# Side-chain requirements of a minibinder against a Bacteroidota response regulator

Target sequence: MNIYLVEDDSIYAEFIKKSLAQNQAYKISHFLSAEDALKSIKTGFPDAIIIDYKLPGMSGIELYESIKDKINDAHKVIMLSAIDDGNMVLSFIQKGVRDYVIKDENVIESLVAVLEGKDDDYLFN

Starting binder sequence: MEDMTFEEYAEKLVELLEELRKKSSGAIYNEMLRKVFRVEREKDEEKKKKAARKLIKEIEKLL

The predicted pose of the binder on its target:
């Protein structure tokens, strides 16, 4: 699984990358900016993209808006954010954000749950 | 509840999530939030409504 991580905090990005790389099937490419991720997307779309909501320059939501017409059901698109307020969460749902993971102590478990579709059995079976 | 539109289910889910955020651990809230987003992006409307009803019941048990 080819995974893009768009995160401007290099230390946090390394934590995410190393934690996810314990699964040898995950191939993680880290981008410090939304602009750099977009350049790479033009030459090949990843299986999954993890987008930090708060980025300098082009924001995470702006990156999502730029790619949303290219996304299909096989793709995983995860917005990663410290924001947990209910009104803000509703606004993200209304904008069509597909998956949302809070940056907390369980972030790796949450990312893996989305990447592997672990919620599907609970929700649909 | 079975006669509700999905939009009505979604409004109920957001209301329940806000109450859960106030009353539960962050880990429980974040797990349920992830599940709400998964339900919201489901394209099969009958599966979506059924999952929304299930999730409403599960969150209500936690409150």
């Amino acid at each position: 699984m080819n995974i893009y991580l768009v995160e401007d905090d290099s230390i946090y990005a390394e934590f995410i990358k190393k934690s996810l790389a314990q699964n040898q099937a995950y191939k993680i490419s880290h981008f410090l900016s939304a602009e750099d991720a977009l350049k790479s997307i033009k030459t090949g779309f990843p299986d999954a993209i993890i987008i930090d909501y708060k980025l300098p320059g082009m924001s995470g939501i702006e990156l999502y808006e730029s790619i949303k017409d290219k996304i299909n059901d096989a793709h995983k698109v995860i917005m990663l954010s410290a924001i947990d307020d209910g009104n803000m969460v509703l606004s993200f749902i209304q904008k069509g954000v597909r998956d949302y993971v809070i940056k907390d102590e369980n972030v790796i478990e949450s990312l893996v749950a989305v990447l592997e579709g672990k919620d599907d059995d609970y929700l649909f079976n | 509840m079975e006669d509700m539109t999905f939009e009505e289910y979604a409004e109920k889910l957001v209301e329940l999530l806000e109450e859960l955020r106030k009353k539960s651990s962050g880990a429980i809230y974040n797990e349920m939030l992830r599940k709400v987003f998964r339900v919201e992006r489901e394209k099969d409307e009958e599966k979506k409504k059924k999952a929304a009803r299930k999730l409403i019941k599960e969150i209500e048990k936690l409150l």

The target is a response regulator from Bacteroidota, or possibly one domain of it, and the binder is a three-helix protein of 63 residues. The site on the target includes a hydrophobic surface formed by helical Val89, Leu90 and Ile93 and strand residues Tyr100 and Ile102. Target loops contribute the acidic Asp84 and Asp104, while a helical segment near the C-terminus presents Tyr122, Leu123 and Phe124.

All structures and outcomes described here are computed predictions, unverified by experiment. Each mutant is made from, and compared with, the best design so far, termed the current lead. Residues cited with numbers up to 63 belong to the binder, and higher numbers to the target.

## 1. p.Gly26Arg

The mutation modeled first is p.Gly26Arg, in binder helix 2, and it appears to enhance binding. Glycine only grazes target Asp104, whereas arginine forms a salt bridge with Asp84. Pairing with this acidic loop probably outweighs the loss of packing between binder Val14 and target Leu90. The mutant becomes the current lead.

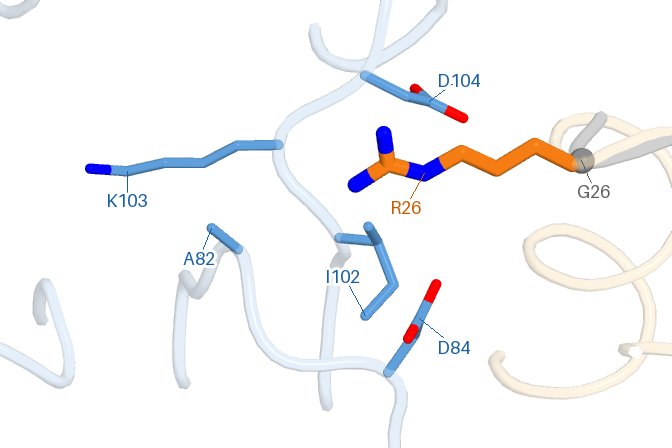
p.Gly26Arg near target Asp84 and Asp104, with the old side chain gray, the new one orange and target residues blue. Dashes in these pictures mark polar contacts in a single prediction; some don't hold up in repeat predictions, and the text doesn't count them.

## 2. p.Lys35Asn

In the complex, p.Lys35Asn in helix 2 is predicted to reduce affinity greatly. Lysine pairs with target Asp119 and lies against Tyr122 and Leu123; with asparagine, the binder cannot be placed reliably. A short, neutral amide presumably lacks both the reach and the charge for this role. Lys35 stays.

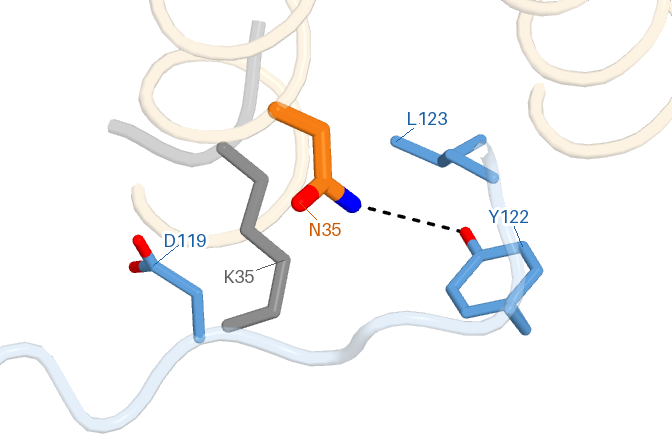
p.Lys35Asn with target Asp119, Tyr122 and Leu123.

## 3. p.Ala51Ile

Predicted binding under p.Ala51Ile, in helix 3, is severely impaired. Alanine fits against target Leu123 and Phe124, where a branched side chain may be too bulky. This remains an inference, since the mutant yields no dependable bound structure. Ala51 is kept.

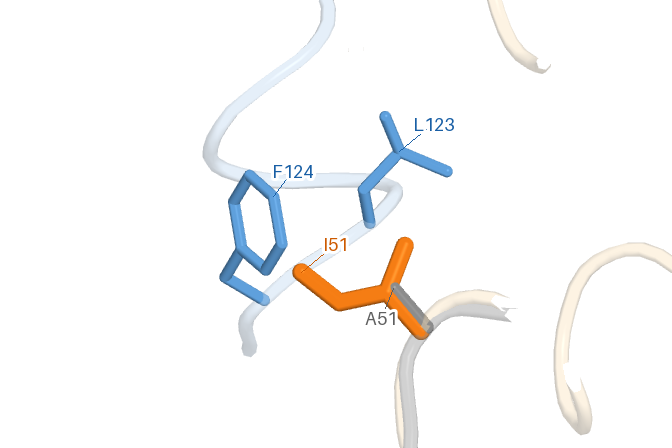
p.Ala51Ile overlaid on the lead's pose, with target Leu123 and Phe124.

## 4. p.Glu42Ile

Modeled next is p.Glu42Ile, in the loop after helix 2, and it appears to weaken binding sharply. Glutamate rests against target Phe124. Although isoleucine might seem suited to an aromatic neighbor, the mutant's placement is uncertain, and the contacts do not explain the loss. Glu42 remains.

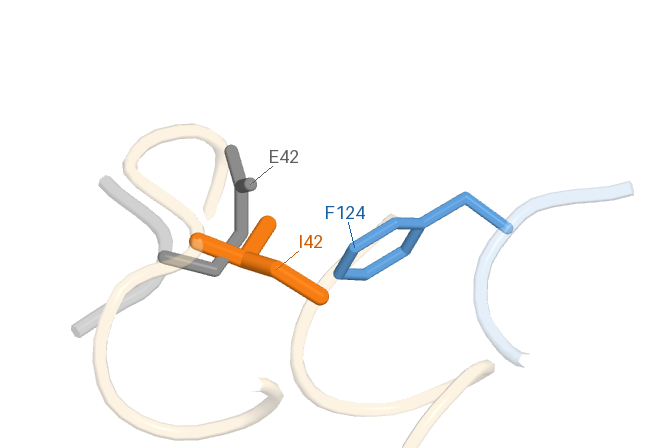
p.Glu42Ile overlaid on the lead's pose, with target Phe124.

## 5. p.Arg26Thr

The p.Arg26Thr mutation is computed to be an affinity-reducing change. Threonine touches target Asp104 but gives up the salt bridge to Asp84, and binder Tyr29 loses its hydrogen bond to the Asp84 backbone. A small polar group seems a poor substitute for a long cation here, and Arg26 is retained.

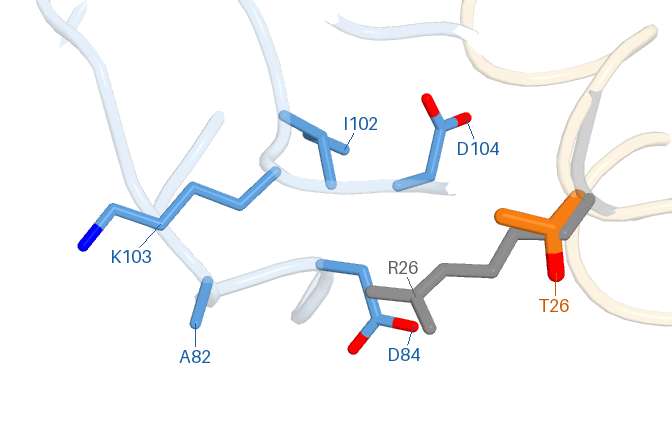
p.Arg26Thr with target Asp84, Ile102 and Asp104.

## 6. p.Glu40Ser

Under p.Glu40Ser, late in helix 2, predicted binding is greatly improved. Glutamate lies against target Ile93, whereas serine only brushes Ile93 and Val97. Binder Glu11 and Val14 now meet target Leu90, and Val14 also meets Gly86, although Asn30, Arg34 and Lys35 each lose some packing. Removing a carboxylate from a hydrophobic surface may let helix 1 settle closer. This mutant becomes the current lead.

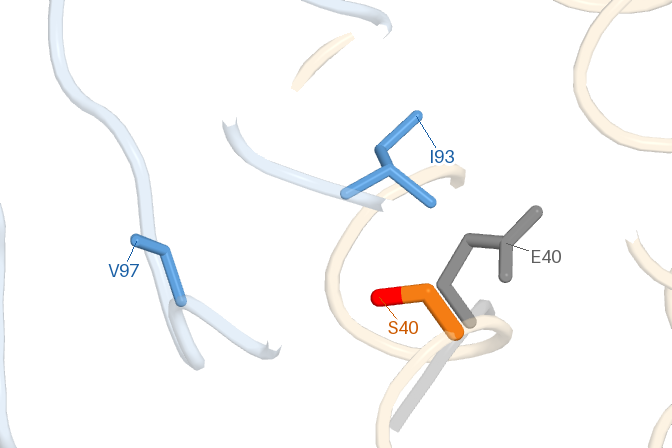
p.Glu40Ser with target Ile93 and Val97.

## 7. p.Leu33Ile

When p.Leu33Ile is modeled in helix 2, it appears to impair binding. Leucine spans target Val89, Tyr100 and Ile102, but its isomer reaches only Val89. Some contacts form elsewhere, while salt bridges from binder Arg34 to Asp120 and Lys43 to Asp73 disappear. Branching nearer the backbone probably fits this surface less well. Leu33 stays.

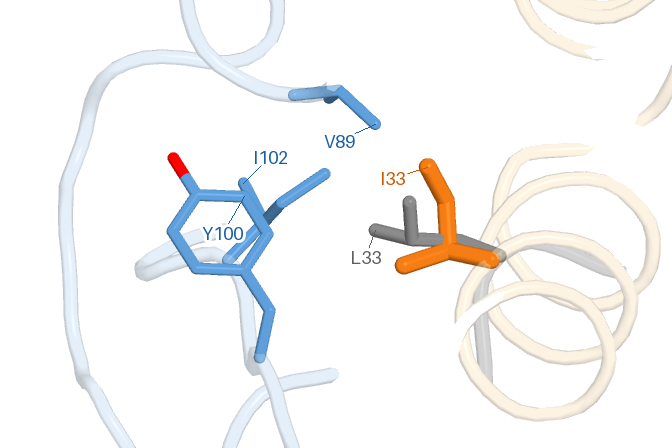
p.Leu33Ile with target Val89, Tyr100 and Ile102.

## 8. p.Phe6Leu

The helix 1 mutation p.Phe6Leu is expected to lower affinity substantially. Phenylalanine makes only marginal contact with target Ile93, and leucine makes no persistent target contact. Binder Lys35 loses its packing against Asp120, and Lys54 its hydrogen bond to the Asn125 backbone. Direct contacts hardly explain so large an effect; the ring may support the binder's own fold. Phe6 is kept.

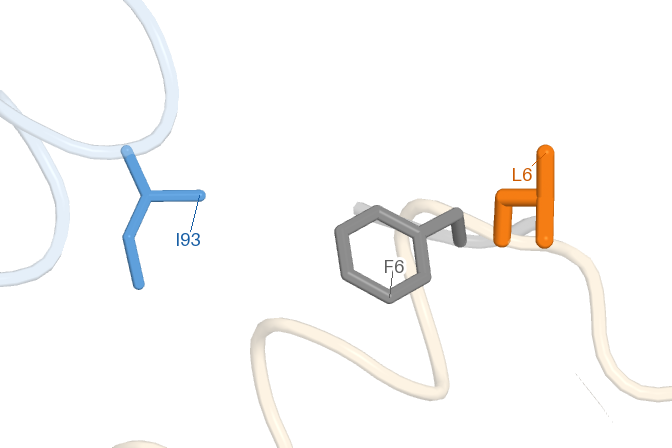
p.Phe6Leu with target Ile93.

## 9. p.Asn30Gly

Computed binding under p.Asn30Gly, in helix 2, is much weaker. The hydrogen bond to target Asp104 gives way to a glancing contact with Ile102. Binder Arg26 and Arg34 gain contacts, but helix 1 loses interactions with target Gly86 and Leu90. Besides removing a polar partner, glycine may destabilize the helix. Asn30 remains.

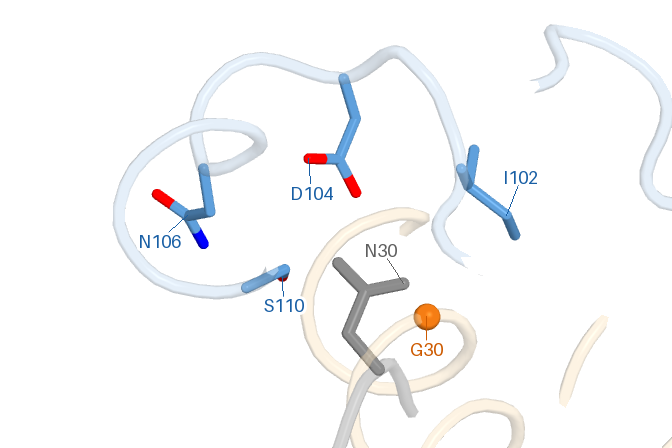
p.Asn30Gly with target Ile102, Asp104, Asn106 and Ser110.

## 10. p.Asn30His

The change modeled here is p.Asn30His, and it appears to weaken binding. Histidine keeps the hydrogen bond to target Asp104 and adds packing against Ile102 and Asn106. However, binder Arg21 loses its salt bridge to Asp84, and Arg26 its contact with Glu105, suggesting that the larger ring disturbs neighboring interactions. The lead is unchanged.

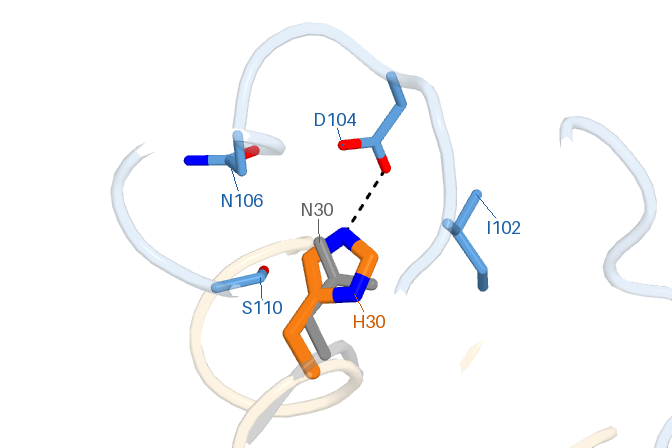
p.Asn30His with target Ile102, Asp104 and Asn106.

## 11. p.Arg21Lys

For the bound complex, p.Arg21Lys in helix 1 is predicted to be affinity-enhancing. Lysine preserves arginine's packing and salt bridge with target Asp84 and adds a hydrogen bond to that residue's backbone. Its compact ammonium group may fit this loop better than the broad guanidinium does. The mutant becomes the current lead.

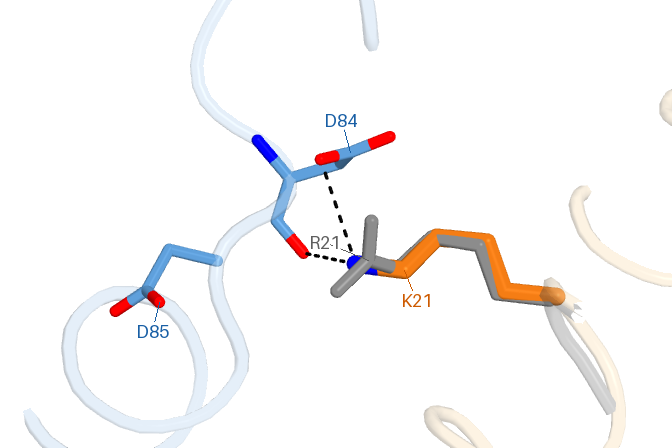
p.Arg21Lys with target Asp84 and Asp85.

## 12. p.Leu33Lys

With p.Leu33Lys, modeled binding is strongly impaired. In the current lead, leucine sits against target Val89 and Ile102, whereas lysine merely skims Asp84, Tyr100 and Ile102. Binder Tyr29 also trades its Ile102 contact for a hydrogen bond to Asp84. A charge is probably costly on this nonpolar patch, and Leu33 is retained.

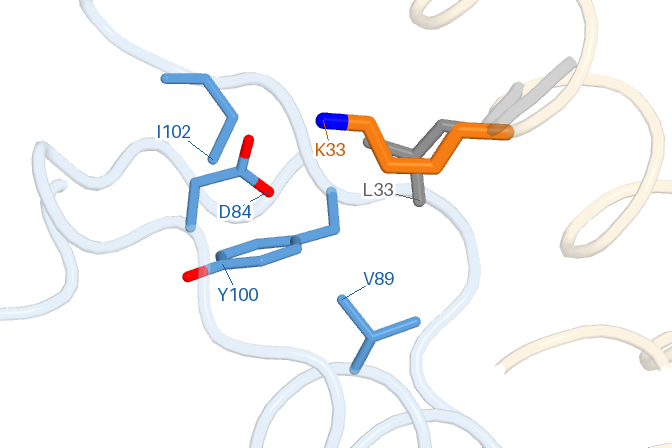
p.Leu33Lys with target Asp84, Val89, Tyr100 and Ile102.

## 13. p.Lys21Asp

Modeling p.Lys21Asp suggests that it impairs binding. Lysine's salt bridge, backbone hydrogen bond and packing with target Asp84 all vanish, leaving one carboxylate close to another. Lost attraction and added repulsion are the likely causes. Lys21 stays.

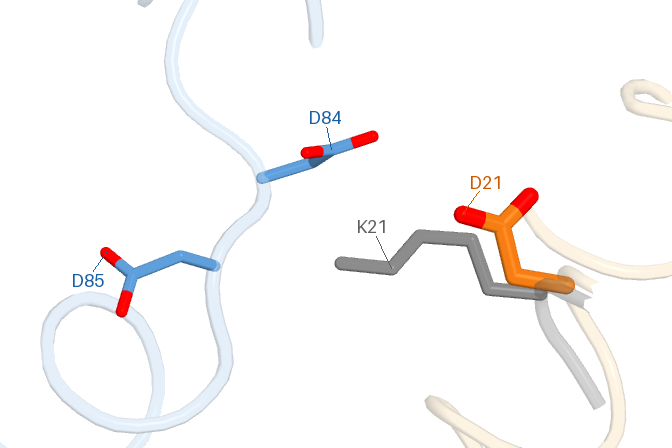
p.Lys21Asp with target Asp84 and Asp85.

## 14. p.Lys21Tyr

The p.Lys21Tyr mutant is computed to have far lower affinity. Tyrosine still lies against target Asp84 but makes neither of lysine's polar interactions. Binder Arg26 also loses Asp104 and Glu105, and Tyr29 loses Ile102. This wider disturbance may explain why a bulky neutral ring costs more than charge reversal. The lead keeps Lys21.

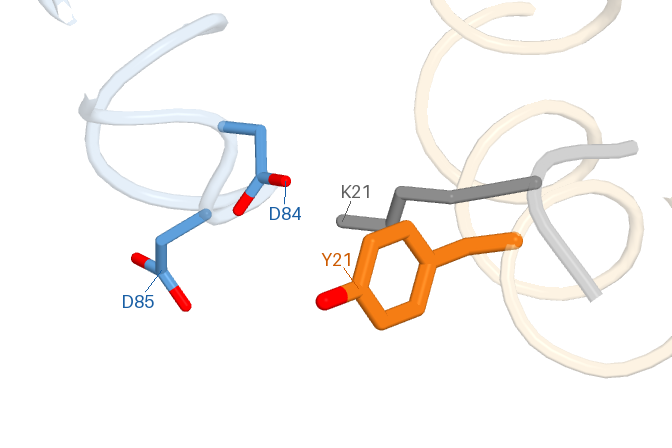
p.Lys21Tyr with target Asp84 and Asp85.

## 15. p.Leu33Trp

Binding under p.Leu33Trp is predicted to fall steeply. Tryptophan retains target Val89 and Ile102 and extends to Gly86 and Leu90, where binder Glu11, Val14 and Glu18 lose packing. Despite new contacts along helix 2, the indole seems to crowd helix 1 away from the target. Leu33 remains.

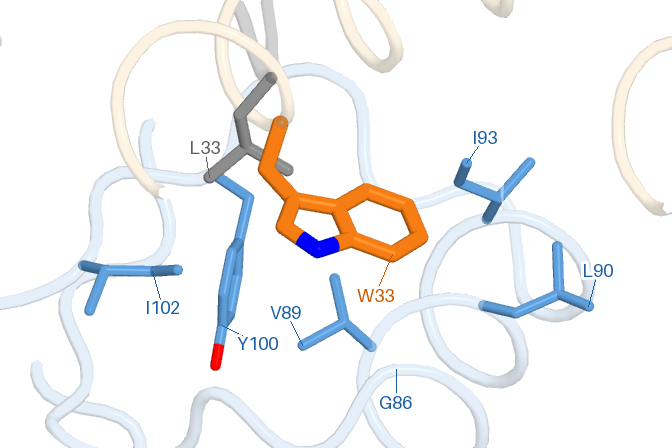
p.Leu33Trp with target Gly86, Val89, Leu90 and Ile102.

## 16. p.Glu11Leu

Modeled in this case is p.Glu11Leu, in helix 1, which appears to leave binding essentially unaffected. Glutamate rests on target Leu90, while leucine makes only light contact with it. Added hydrophobicity presumably offers little without closer packing. The mutation is not carried forward.

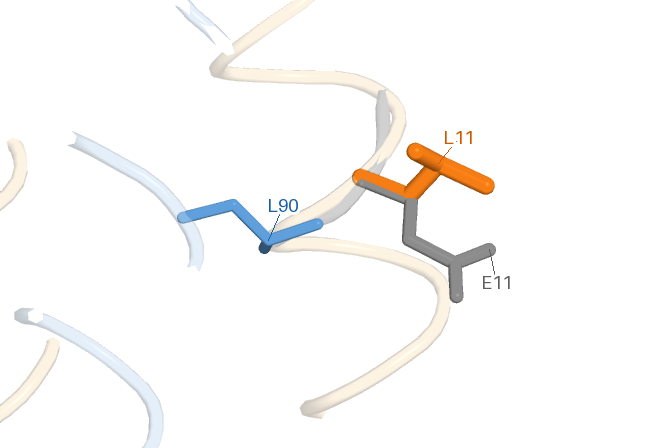
p.Glu11Leu with target Leu90.

## 17. p.Phe37Asp

In helix 2, p.Phe37Asp is predicted to be a strongly affinity-reducing change. Phenylalanine nestles among target Val89, Phe92, Ile93 and the stretch from Val97 to Tyr100. With aspartate, no credible binding arrangement emerges. A small anion would probably leave this largely hydrophobic pocket unfilled and be costly to bury. Phe37 is kept.

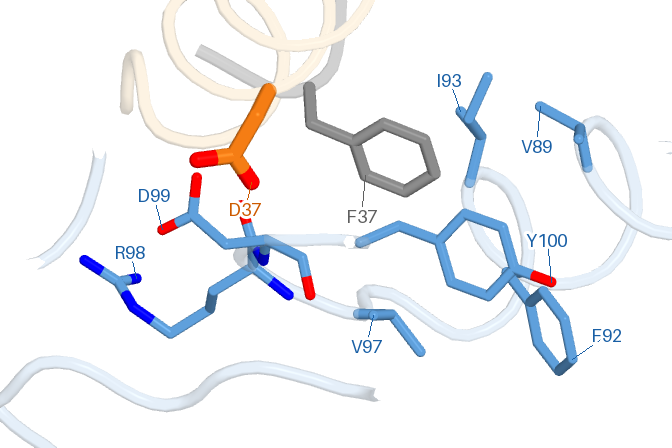
p.Phe37Asp overlaid on the lead's pose, with target Val89, Phe92, Ile93, Val97 and Tyr100.

## 18. p.Arg26Leu

Expected binding under p.Arg26Leu is greatly diminished. In the current lead, arginine bridges target Asp84 and Asp104 and touches Glu105; leucine keeps only the Glu105 contact. Binder Lys35 shifts from Tyr122 to Asp119, and Tyr29 and Phe37 lose some packing. As with threonine, the missing positive charge is a plausible cause. Arg26 stays.

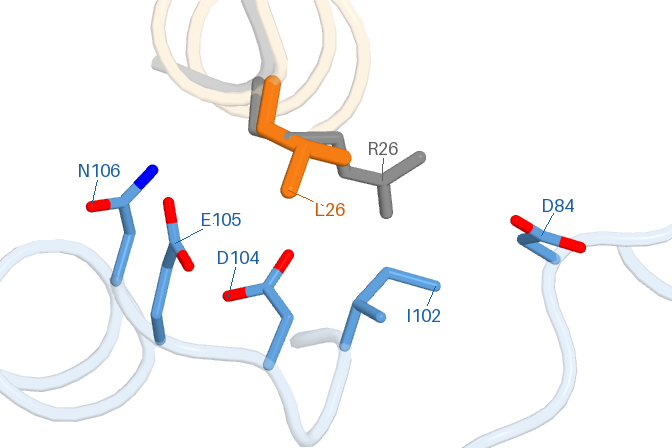
p.Arg26Leu with target Asp84, Asp104 and Glu105.

## The resulting design and the target's preferences

The best design combines p.Gly26Arg, p.Glu40Ser and p.Arg21Lys. It is predicted to bind far better than the starting design, and its interface is modeled with confidence.

Final binder sequence: MEDMTFEEYAEKLVELLEELKKKSSRAIYNEMLRKVFRVSREKDEEKKKKAARKLIKEIEKLL

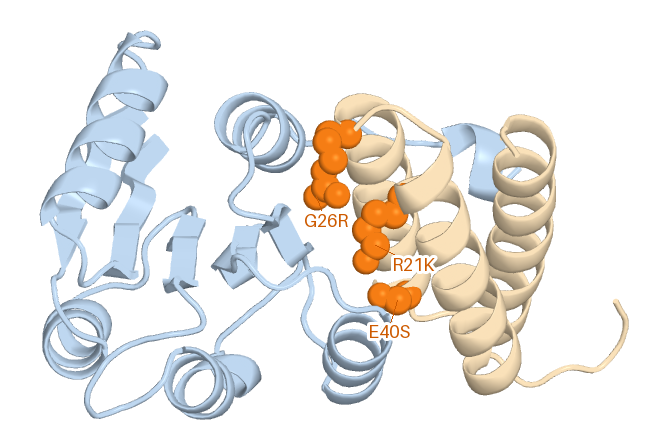
The whole final complex, with the target pale blue, the binder pale orange and side chains that differ from the start as orange spheres.

The predictions favor a hydrophobic center on binder helix 2, with Phe37 in the pocket lined by target Val89, Phe92, Ile93 and Tyr100, and Leu33 against Val89 and Ile102. Charge is disfavored at both positions, and at 33 shape also matters, since neither isoleucine nor tryptophan matches leucine. At position 40, beside target Ile93, small neutral serine is preferred to glutamate.

Facing the target's acidic loops, the predictions favor long cations and a compact hydrogen-bonding group: Lys21 for Asp84, Arg26 for Asp84 and Asp104, and Asn30 for Asp104. Against target Tyr122 to Phe124, they favor keeping the long Lys35, Glu42 and the small Ala51. Phe6 is also worth retaining despite its marginal contact, whereas position 11 accepts either glutamate or leucine. The changes to avoid are those that bury a charge, remove the cations at 21 and 26, or add bulk that gains local contacts at the expense of neighboring ones.